How does a small protein grip a surface where aromatic rings, charged groups and bare backbone lie side by side? Covering a ring can be favorable, but covering a polar group costs it its water, and that loss needs repaying. Thaumatin-like protein 2 from peach (Prunus persica) poses this problem to a minibinder of 91 residues. Nothing here rests on experiment: every structure and outcome is computed.

Target sequence: ATMSFKNNCPYTVWPASFGNPQLSTTGFELASQASFQLDTPVPWSGRFWARTRCSTDASGKFVCETADCDSGQLMCNGKTGIPPATLAEFTIAAGGGQDFYDVSLVDGFNLPMSVTPQGGTGTCKMGSCAANVNLVCPSELQKIGSDGSVVACLSACVKFGEPQYCCTPPQETKEKCPPTNYSQIFHEQCPDAYSYAFDDNKGLFTCSGGPNYLITFCP

Starting binder: KLLDDNNRAYVKELPDGTSELLVDLGGAYLLFVIEDGVIYAAIYDANLNVMMADDGVDEPPDIDEYDEVDVDEVEDVFEEAIPALGRLIRR

A model of the two together, with the target as the first chain:
Amino acid sequence: ATMSFKNNCPYTVWPASFGNPQLSTTGFELASQASFQLDTPVPWSGRFWARTRCSTDASGKFVCETADCDSGQLMCNGKTGIPPATLAEFTIAAGGGQDFYDVSLVDGFNLPMSVTPQGGTGTCKMGSCAANVNLVCPSELQKIGSDGSVVACLSACVKFGEPQYCCTPPQETKEKCPPTNYSQIFHEQCPDAYSYAFDDNKGLFTCSGGPNYLITFCP
Amino acid sequence: KLLDDNNRAYVKELPDGTSELLVDLGGAYLLFVIEDGVIYAAIYDANLNVMMADDGVDEPPDIDEYDEVDVDEVEDVFEEAIPALGRLIRR
Repeated sequence: ATMSFKNNCPYTVWPASFGNPQLSTTGFELASQASFQLDTPVPWSGRFWARTRCSTDASGKFVCETADCDSGQLMCNGKTGIPPATLAEFTIAAGGGQDFYDVSLVDGFNLPMSVTPQGGTGTCKMGSCAANVNLVCPSELQKIGSDGSVVACLSACVKFGEPQYCCTPPQETKEKCPPTNYSQIFHEQCPDAYSYAFDDNKGLFTCSGGPNYLITFCP
Repeated sequence: KLLDDNNRAYVKELPDGTSELLVDLGGAYLLFVIEDGVIYAAIYDANLNVMMADDGVDEPPDIDEYDEVDVDEVEDVFEEAIPALGRLIRR
């Protein structure tokens, strides 16, 4: 599938990918109002995110204040983003089959994002978190940037690592892992995104027929 | 509802109570193994070659060992299994 990226934020972002098979482009710079396209193989399973506040440090390493992949370089080269990070997640089928996609806050939030199918058949709705969750981030979940501002918001799963937030054993079923006060904050801001693993207002979307996708930052 | 006429679903029940749900996406397969209330996930290509799998999913599925069912019969189980797919993808 062709993945198009549009940066509607007033700041530069550095999108990144992790997936199977690994894409030839695992990191790139995207200035405000710029667009970029890349192709995934089919089938493909993976995710995209955007790093923010990236620069080259005194030792020549490329580092980012949010969602850095710890590669020291623009390309992530198979390394994943360090939470918190807003994720666009995909399972892309071959042969015009059924794709699944979502915007997920299970690993936290760093910037608003949407995923819009272009073409296709079936429901094919936009998945999104268009609100700036940083503005409502509880103090204990805030990631503070070098300028003192809130640059990202941890999920409770990322912050505490406990089964009640991560929905891991022994709380690995929907009945054992209800929403929490933390996931509800995310859900109220972004009802069309996963706020935690068992979100009641399903954040998972589907589209068939080999659509392309538009990923918009700050939609 | 996540499954429709473009999908086919297959189930296998084991004597120990372990069950498996295999969903044909029309170019890929999702396998869910449900054991003692825990769901493990795997993704396979159209030829059933593994793309990603949880550690507890050892062997590629053999469709001949499954019974085809109406997707409406497994929609609720599929929806409960989706978080296992999400955890696999995020690894």

Each round alters the working design, the best one so far. What do L2Y, N7T and G27D do together? In the binder's loops, Leu2 and Asn7 hydrogen-bond to target Gln98, the former through backbone, while Gly27 grazes target Pro43 and Ala94. The variant is predicted to bind more weakly and is dropped. It has no reliable placement on the target, so contacts cannot explain the loss.

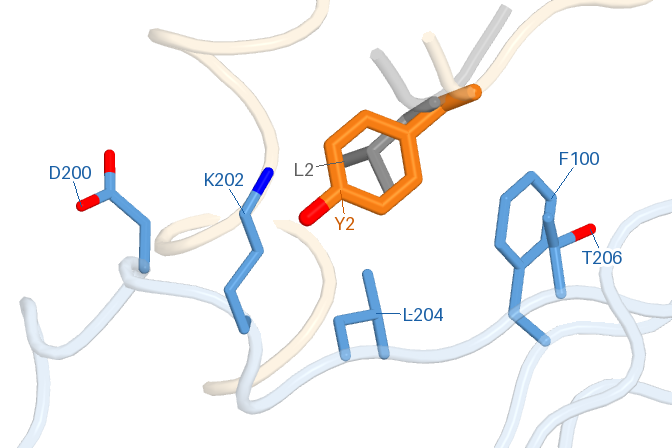
L2Y near target Phe100, Leu204 and Thr206, with the old side chain in gray, the new in orange and target residues in blue. Each close-up shows one of several predicted models, with close polar atoms joined by dashes; some don't hold up in repeat predictions, and the text doesn't count them.

How does M51L fare alone? Met51, on a binder strand, rests against target Pro43 and Trp44 and has a backbone hydrogen bond with Asn20. Weaker binding is predicted, and methionine stays. The new pose is uncertain, but a branched leucine may fit poorly where a slender, flexible chain lay.

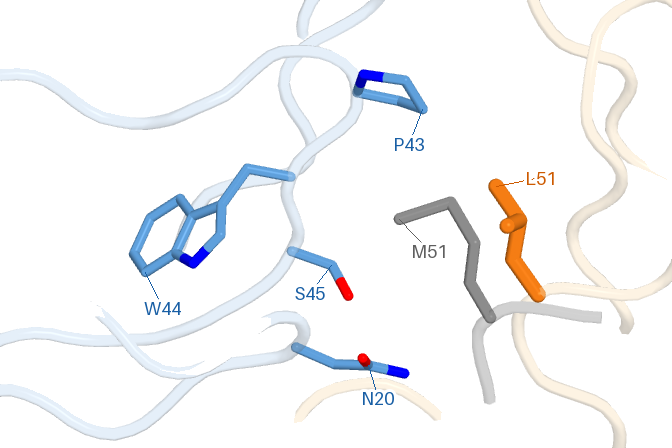
M51L beside target Asn20, Pro43, Trp44 and Ser45.

What about G27M, G37R and V38K? These two binder loop glycines make only glancing contact, Gly27 with target Pro43 and Ala94 and Gly37 with target Thr173, while the binder's strand residue Val38 leans on target Glu172. This set is predicted to bind more weakly and is discarded. Adding positive charge near a glutamate sounds attractive, but no dependable structure shows whether the charges meet.

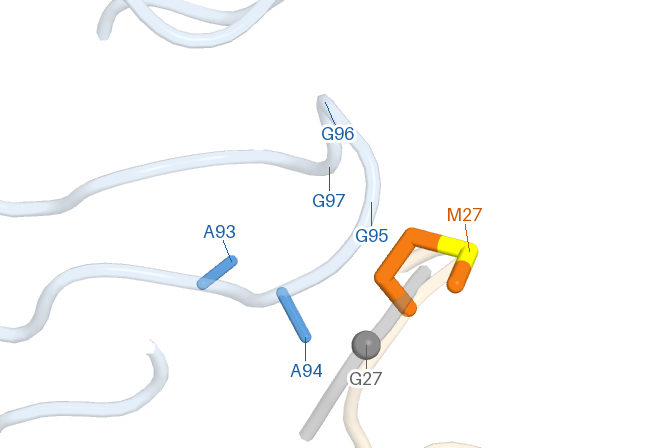
G27M beside the target loop from Ala93 to Gly97.

What follows from M51Y, R90H and R91S? Binder Met51 lies on target Pro43 and Trp44. Arg90, on the binder's helix, forms a salt bridge with target Glu89 and touches Leu87 and Val106, while its neighbor Arg91 skims target Phe18 and Arg47. The prediction is weaker binding, so none is kept. Losing the salt bridge could contribute, but three substitutions and an unsettled pose leave the cause open.

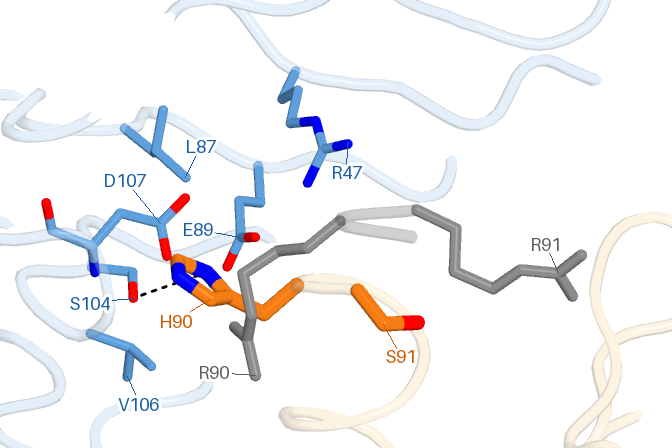
R90H and R91S with target Arg47, Leu87, Glu89 and Val106.

How does the binder respond to G26N, P83W and R90E? Its loop residue Gly26 brushes the target around Gly95, its helical Pro83 sits on target Phe198, and its Arg90 pairs with target Glu89. Predicted binding is about the same, and the working design stands. Asn26 hydrogen-bonds to the backbone of target Gly95, and Trp83 spreads over target Lys174, Phe198, Asp199 and Asp200. Glu90, however, faces like charges on target Glu89 and Asp107, so gains and penalties may cancel.

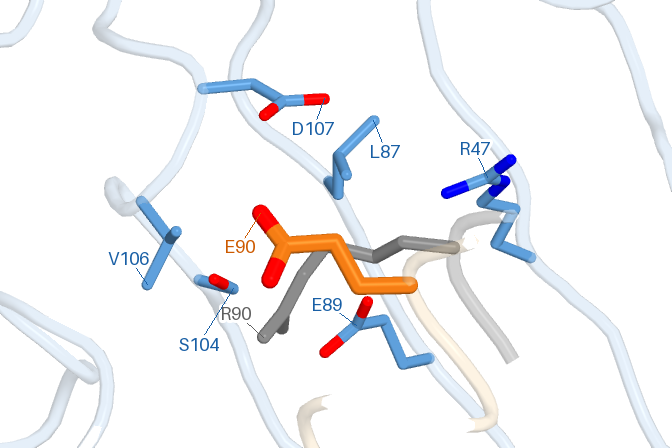
R90E among target Arg47, Glu89, Val106 and Asp107.

What does I89Q do? Ile89, in the binder's helix, has a backbone hydrogen bond with target Arg47. The variant is predicted to bind about as tightly and is not adopted. Gln89 keeps that bond and adds others to target Ser45 and Thr91, but binder Arg90 loses its backbone bond with target Arg47 and its packing against Glu89, perhaps offsetting the gain.

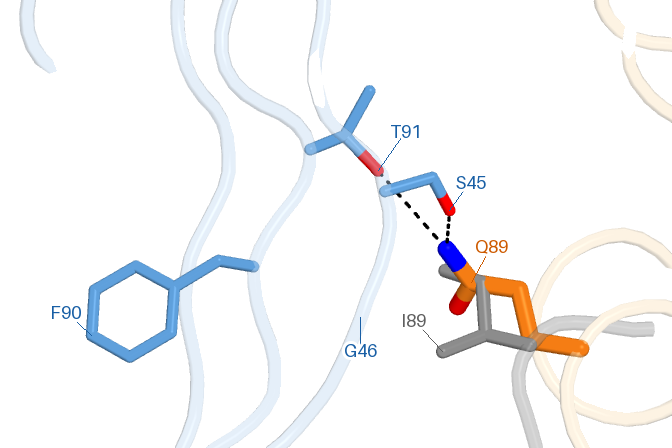
I89Q next to target Ser45, Gly46 and Thr91.

Where do G26W, G27I and P83T lead? Both binder glycines lie lightly against target Ala94, and binder Pro83 rests on target Phe198. The result is predicted to bind more weakly and is set aside. Bulky residues may strain a loop that relied on glycine's flexibility, though without a trustworthy pose that remains a guess.

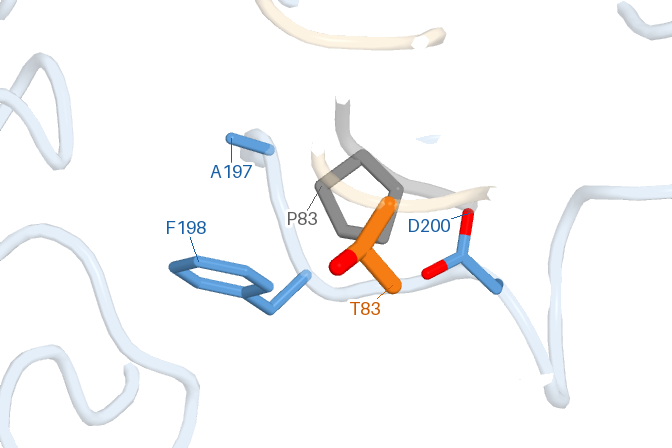
P83T near target Ala197, Phe198 and Asp200.

What happens with I89N, which replaces the binder's helical isoleucine by target Arg47? This variant is predicted to bind more tightly and becomes the working design. Asn89 retains the backbone bond and hydrogen-bonds to target Ser45. Binder Arg90 gains a bond to target Ser104, and binder Ala28 settles against target Ala93. The short amide may reach a polar partner without disturbing its neighbor as glutamine seems to.

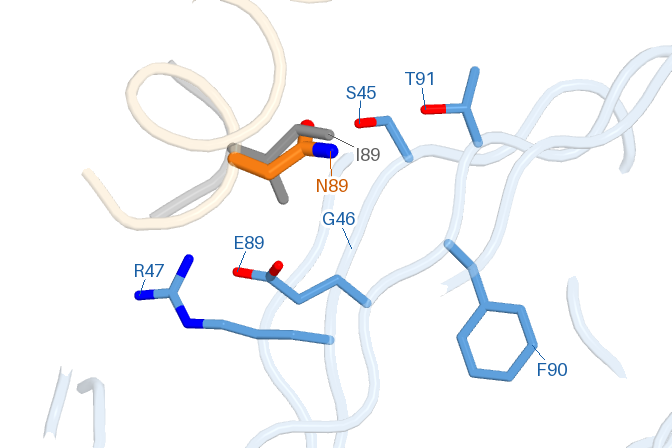
I89N with target Ser45, Arg47, Glu89 and Thr91.

What is the effect of G86L? Gly86, in the binder's helix, hardly reaches target Glu89. With leucine there, the design is predicted to bind far more tightly, and the substitution is carried forward. Leu86 lies against target Tyr194, while binder Leu2 gains contact with target Phe100. The likely explanation is that a nonpolar side chain now covers a ring that glycine could not reach. Leucine also suits a helix better than glycine does.

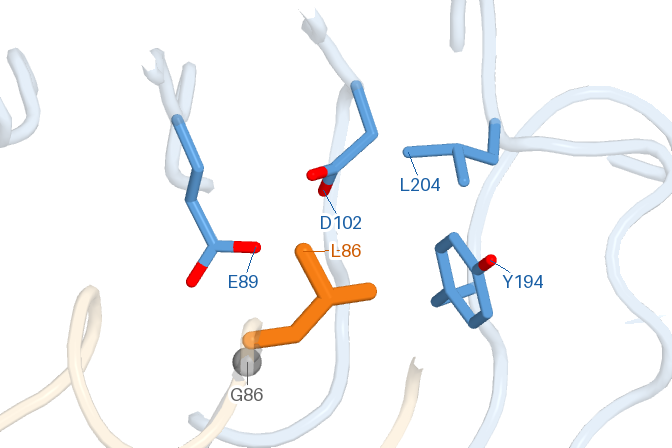
G86L among target Glu89, Asp102, Tyr194 and Leu204.

How do G27F, A28W and L30M fare? In the binder's loop, Gly27 now shares a backbone hydrogen bond with target Ala94, and Ala28 touches target Ala93. Leu30, on a binder strand, just reaches target Thr91 and Phe100. Far weaker binding is predicted, and the set is rejected. Phe27 covers target Ala94 to Gly96, Trp28 covers target Thr91 to Ala93, and Met30 meets target Phe100. Yet binder Gly26 loses its backbone bond with target Gly97, and binder Leu2 leaves target Phe100 and Leu204. The added bulk may displace contacts worth more than those it makes.

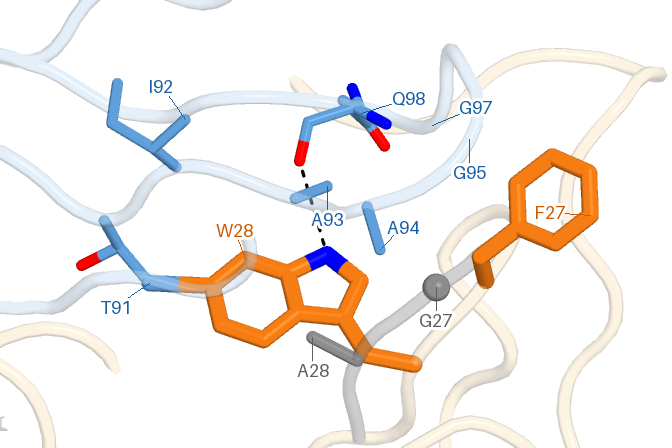
G27F and A28W along target Thr91, Ala93, Ala94, Gly95 and Gln98.

And M52F? Met52, on a binder strand, is in faint contact with target Asn20 and Ser45. Predicted binding hardly moves, so methionine remains. Phe52 lies across target Phe18, Gly19, Asn20 and Ser45, but hydrogen bonds from binder Asn89 to target Thr91 and from binder Arg90 to target Arg47 disappear, which may make it an even trade.

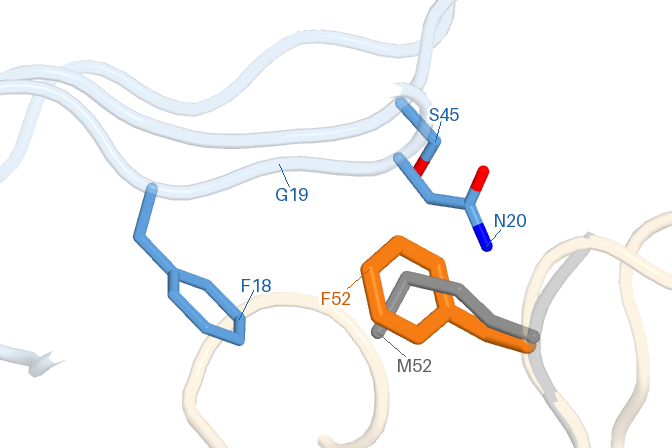
M52F beside target Phe18, Gly19, Asn20 and Ser45.

What comes of L25M, L86P and N89M? Leu25, in a binder loop, pairs its backbone with that of target Gln98 and touches Phe100. Binder Leu86 covers target Tyr194, and binder Asn89 hydrogen-bonds to target Ser45 and Thr91. The combination is predicted to bind far more weakly and goes no further. Met25 reaches target Thr91 and Ala93, Pro86 still touches Tyr194, and Met89 trades the side-chain bonds for contact with target Glu89. Proline is a plausible culprit, since it lacks the backbone hydrogen a helix uses, but this round does not isolate it.

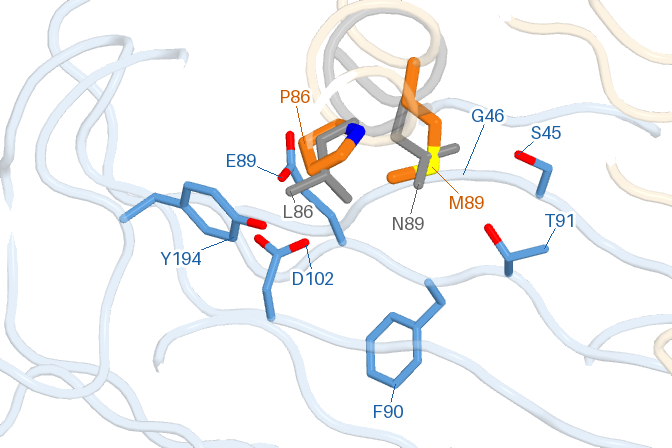
N89M and L86P with target Ser45, Glu89, Thr91 and Tyr194.

What about N7V, L25M and N89I? Binder Asn7 and Leu25 both hydrogen-bond to target Gln98, and binder Asn89 to target Ser45 and Thr91. Tighter binding is predicted, and all three enter the working design, returning position 89 to its starting residue. Val7 rests on target Gln98, Met25 keeps the backbone pairing while touching target Thr91 and Ala93, and Ile89 fits against target Gly46 and Glu89. Binder Asp4 also gains bonds to target Gln98 and Ser208. The new contacts apparently outweigh the lost bonds, though no single substitution can take the credit.

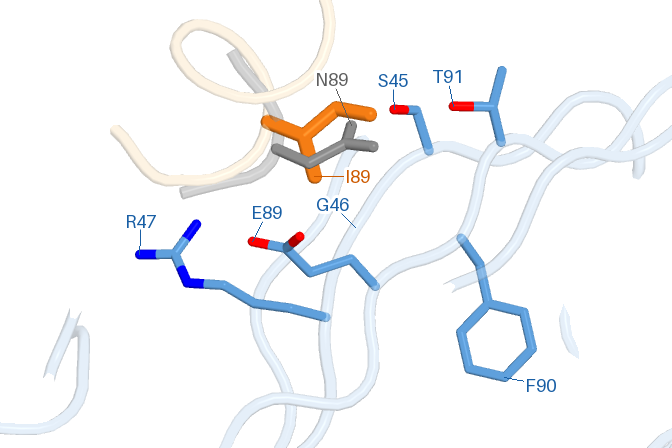
N89I near target Ser45, Gly46, Arg47 and Glu89.

How does P83I play out, where the binder's helix meets target Phe198? The variant is predicted to bind more weakly, so proline is retained. Ile83 still touches the ring, but binder Glu80 comes near the like charge of target Glu175, and binder Val38 and Met52 lose contacts. A shift in how the binder sits may be responsible.

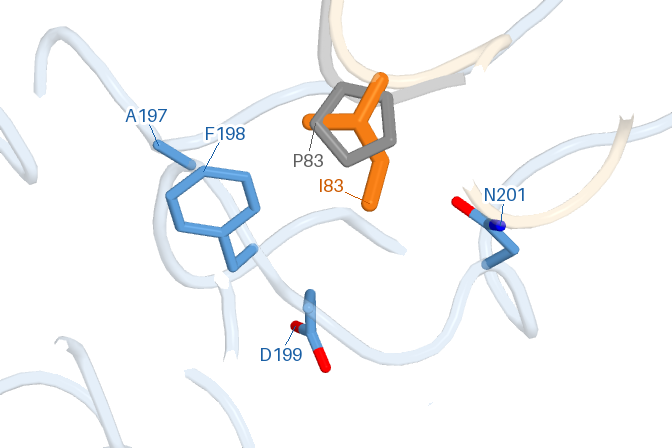
P83I beside target Ala197, Phe198, Asp199 and Asn201.

What does V38H do to the binder strand position that leans on target Glu172? Predicted binding is essentially unchanged, and valine stays. His38 rests on the same glutamate without forming a salt bridge, so it seems to offer little that valine does not.

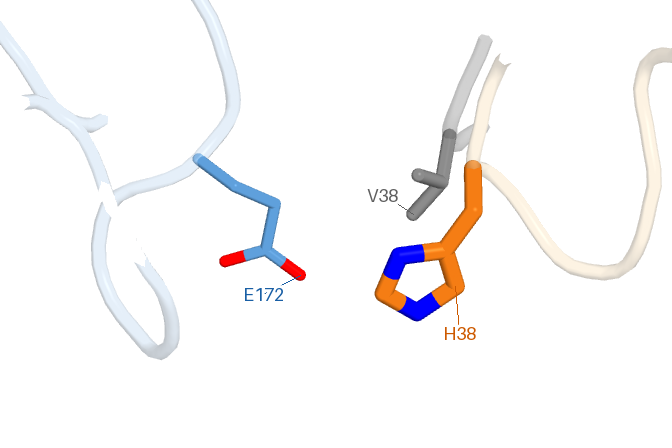
V38H next to target Glu172.

And L86M, at the binder's contact with target Tyr194? This design is predicted to bind more weakly, and leucine is kept. Met86 reaches the same ring, but binder Leu2, Val38 and Met52 each lose a contact, and binder Glu80 approaches target Glu175. Touching Tyr194 appears insufficient in itself, and leucine's compact, branched shape may seat the helix better.

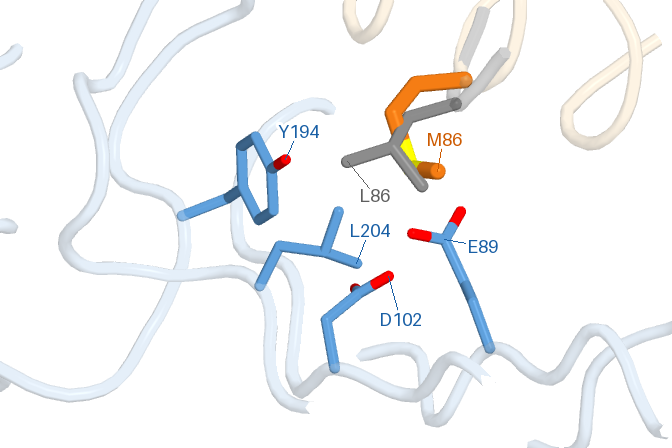
L86M among target Glu89, Asp102, Tyr194 and Leu204.

What does D4L bring? Asp4, in a binder loop, lies against target Gln98, bonds to it through backbone and also hydrogen-bonds to target Ser208. Slightly weaker binding is predicted, so aspartate remains. Leu4 only grazes Gln98, and binder Leu2 loses its hold on target Gln98 and Leu204. New bonds from binder Lys1 to the backbone of target Asn201, Lys202 and Leu204 may soften the loss.

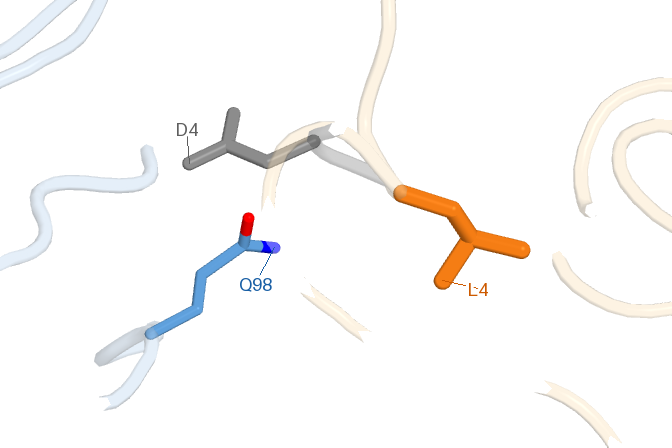
D4L near target Gln98, with the old binder laid onto the new pose.

The best design overall differs from the start by N7V, L25M and G86L. It is predicted to bind far more tightly than the starting binder, and its interface is modelled with confidence.

Final binder: KLLDDNVRAYVKELPDGTSELLVDMGGAYLLFVIEDGVIYAAIYDANLNVMMADDGVDEPPDIDEYDEVDVDEVEDVFEEAIPALLRLIRR

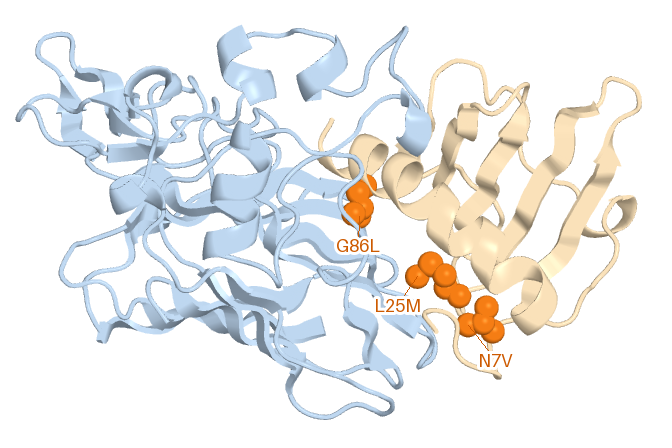
The whole final complex, with the target in pale blue, the binder in pale orange and side chains that differ from the start as orange spheres.

For this target, the predictions favor a binder helix that covers nonpolar side chains: Phe78 on target Phe100, Ile82 on target Leu204, Pro83 on target Phe198 and, most clearly, Leu86 on target Tyr194. Binder Arg90 complements target Glu89, while binder position 89 accepts either a short amide or isoleucine, with the preference perhaps depending on the other residues present.

Away from the helix, they favor a flexible Met51 on target Pro43 and Trp44, and binder loops that gather around target Gln98, with a hydrogen-bonding Asp4 and nonpolar residues at 2, 7 and 25. They argue against leucine at binder position 51, isoleucine at 83, methionine at 86 and, mildly, leucine at 4. Proline at 86 and bulky residues at 26 to 28 also look best avoided, although that evidence comes only from combined substitutions.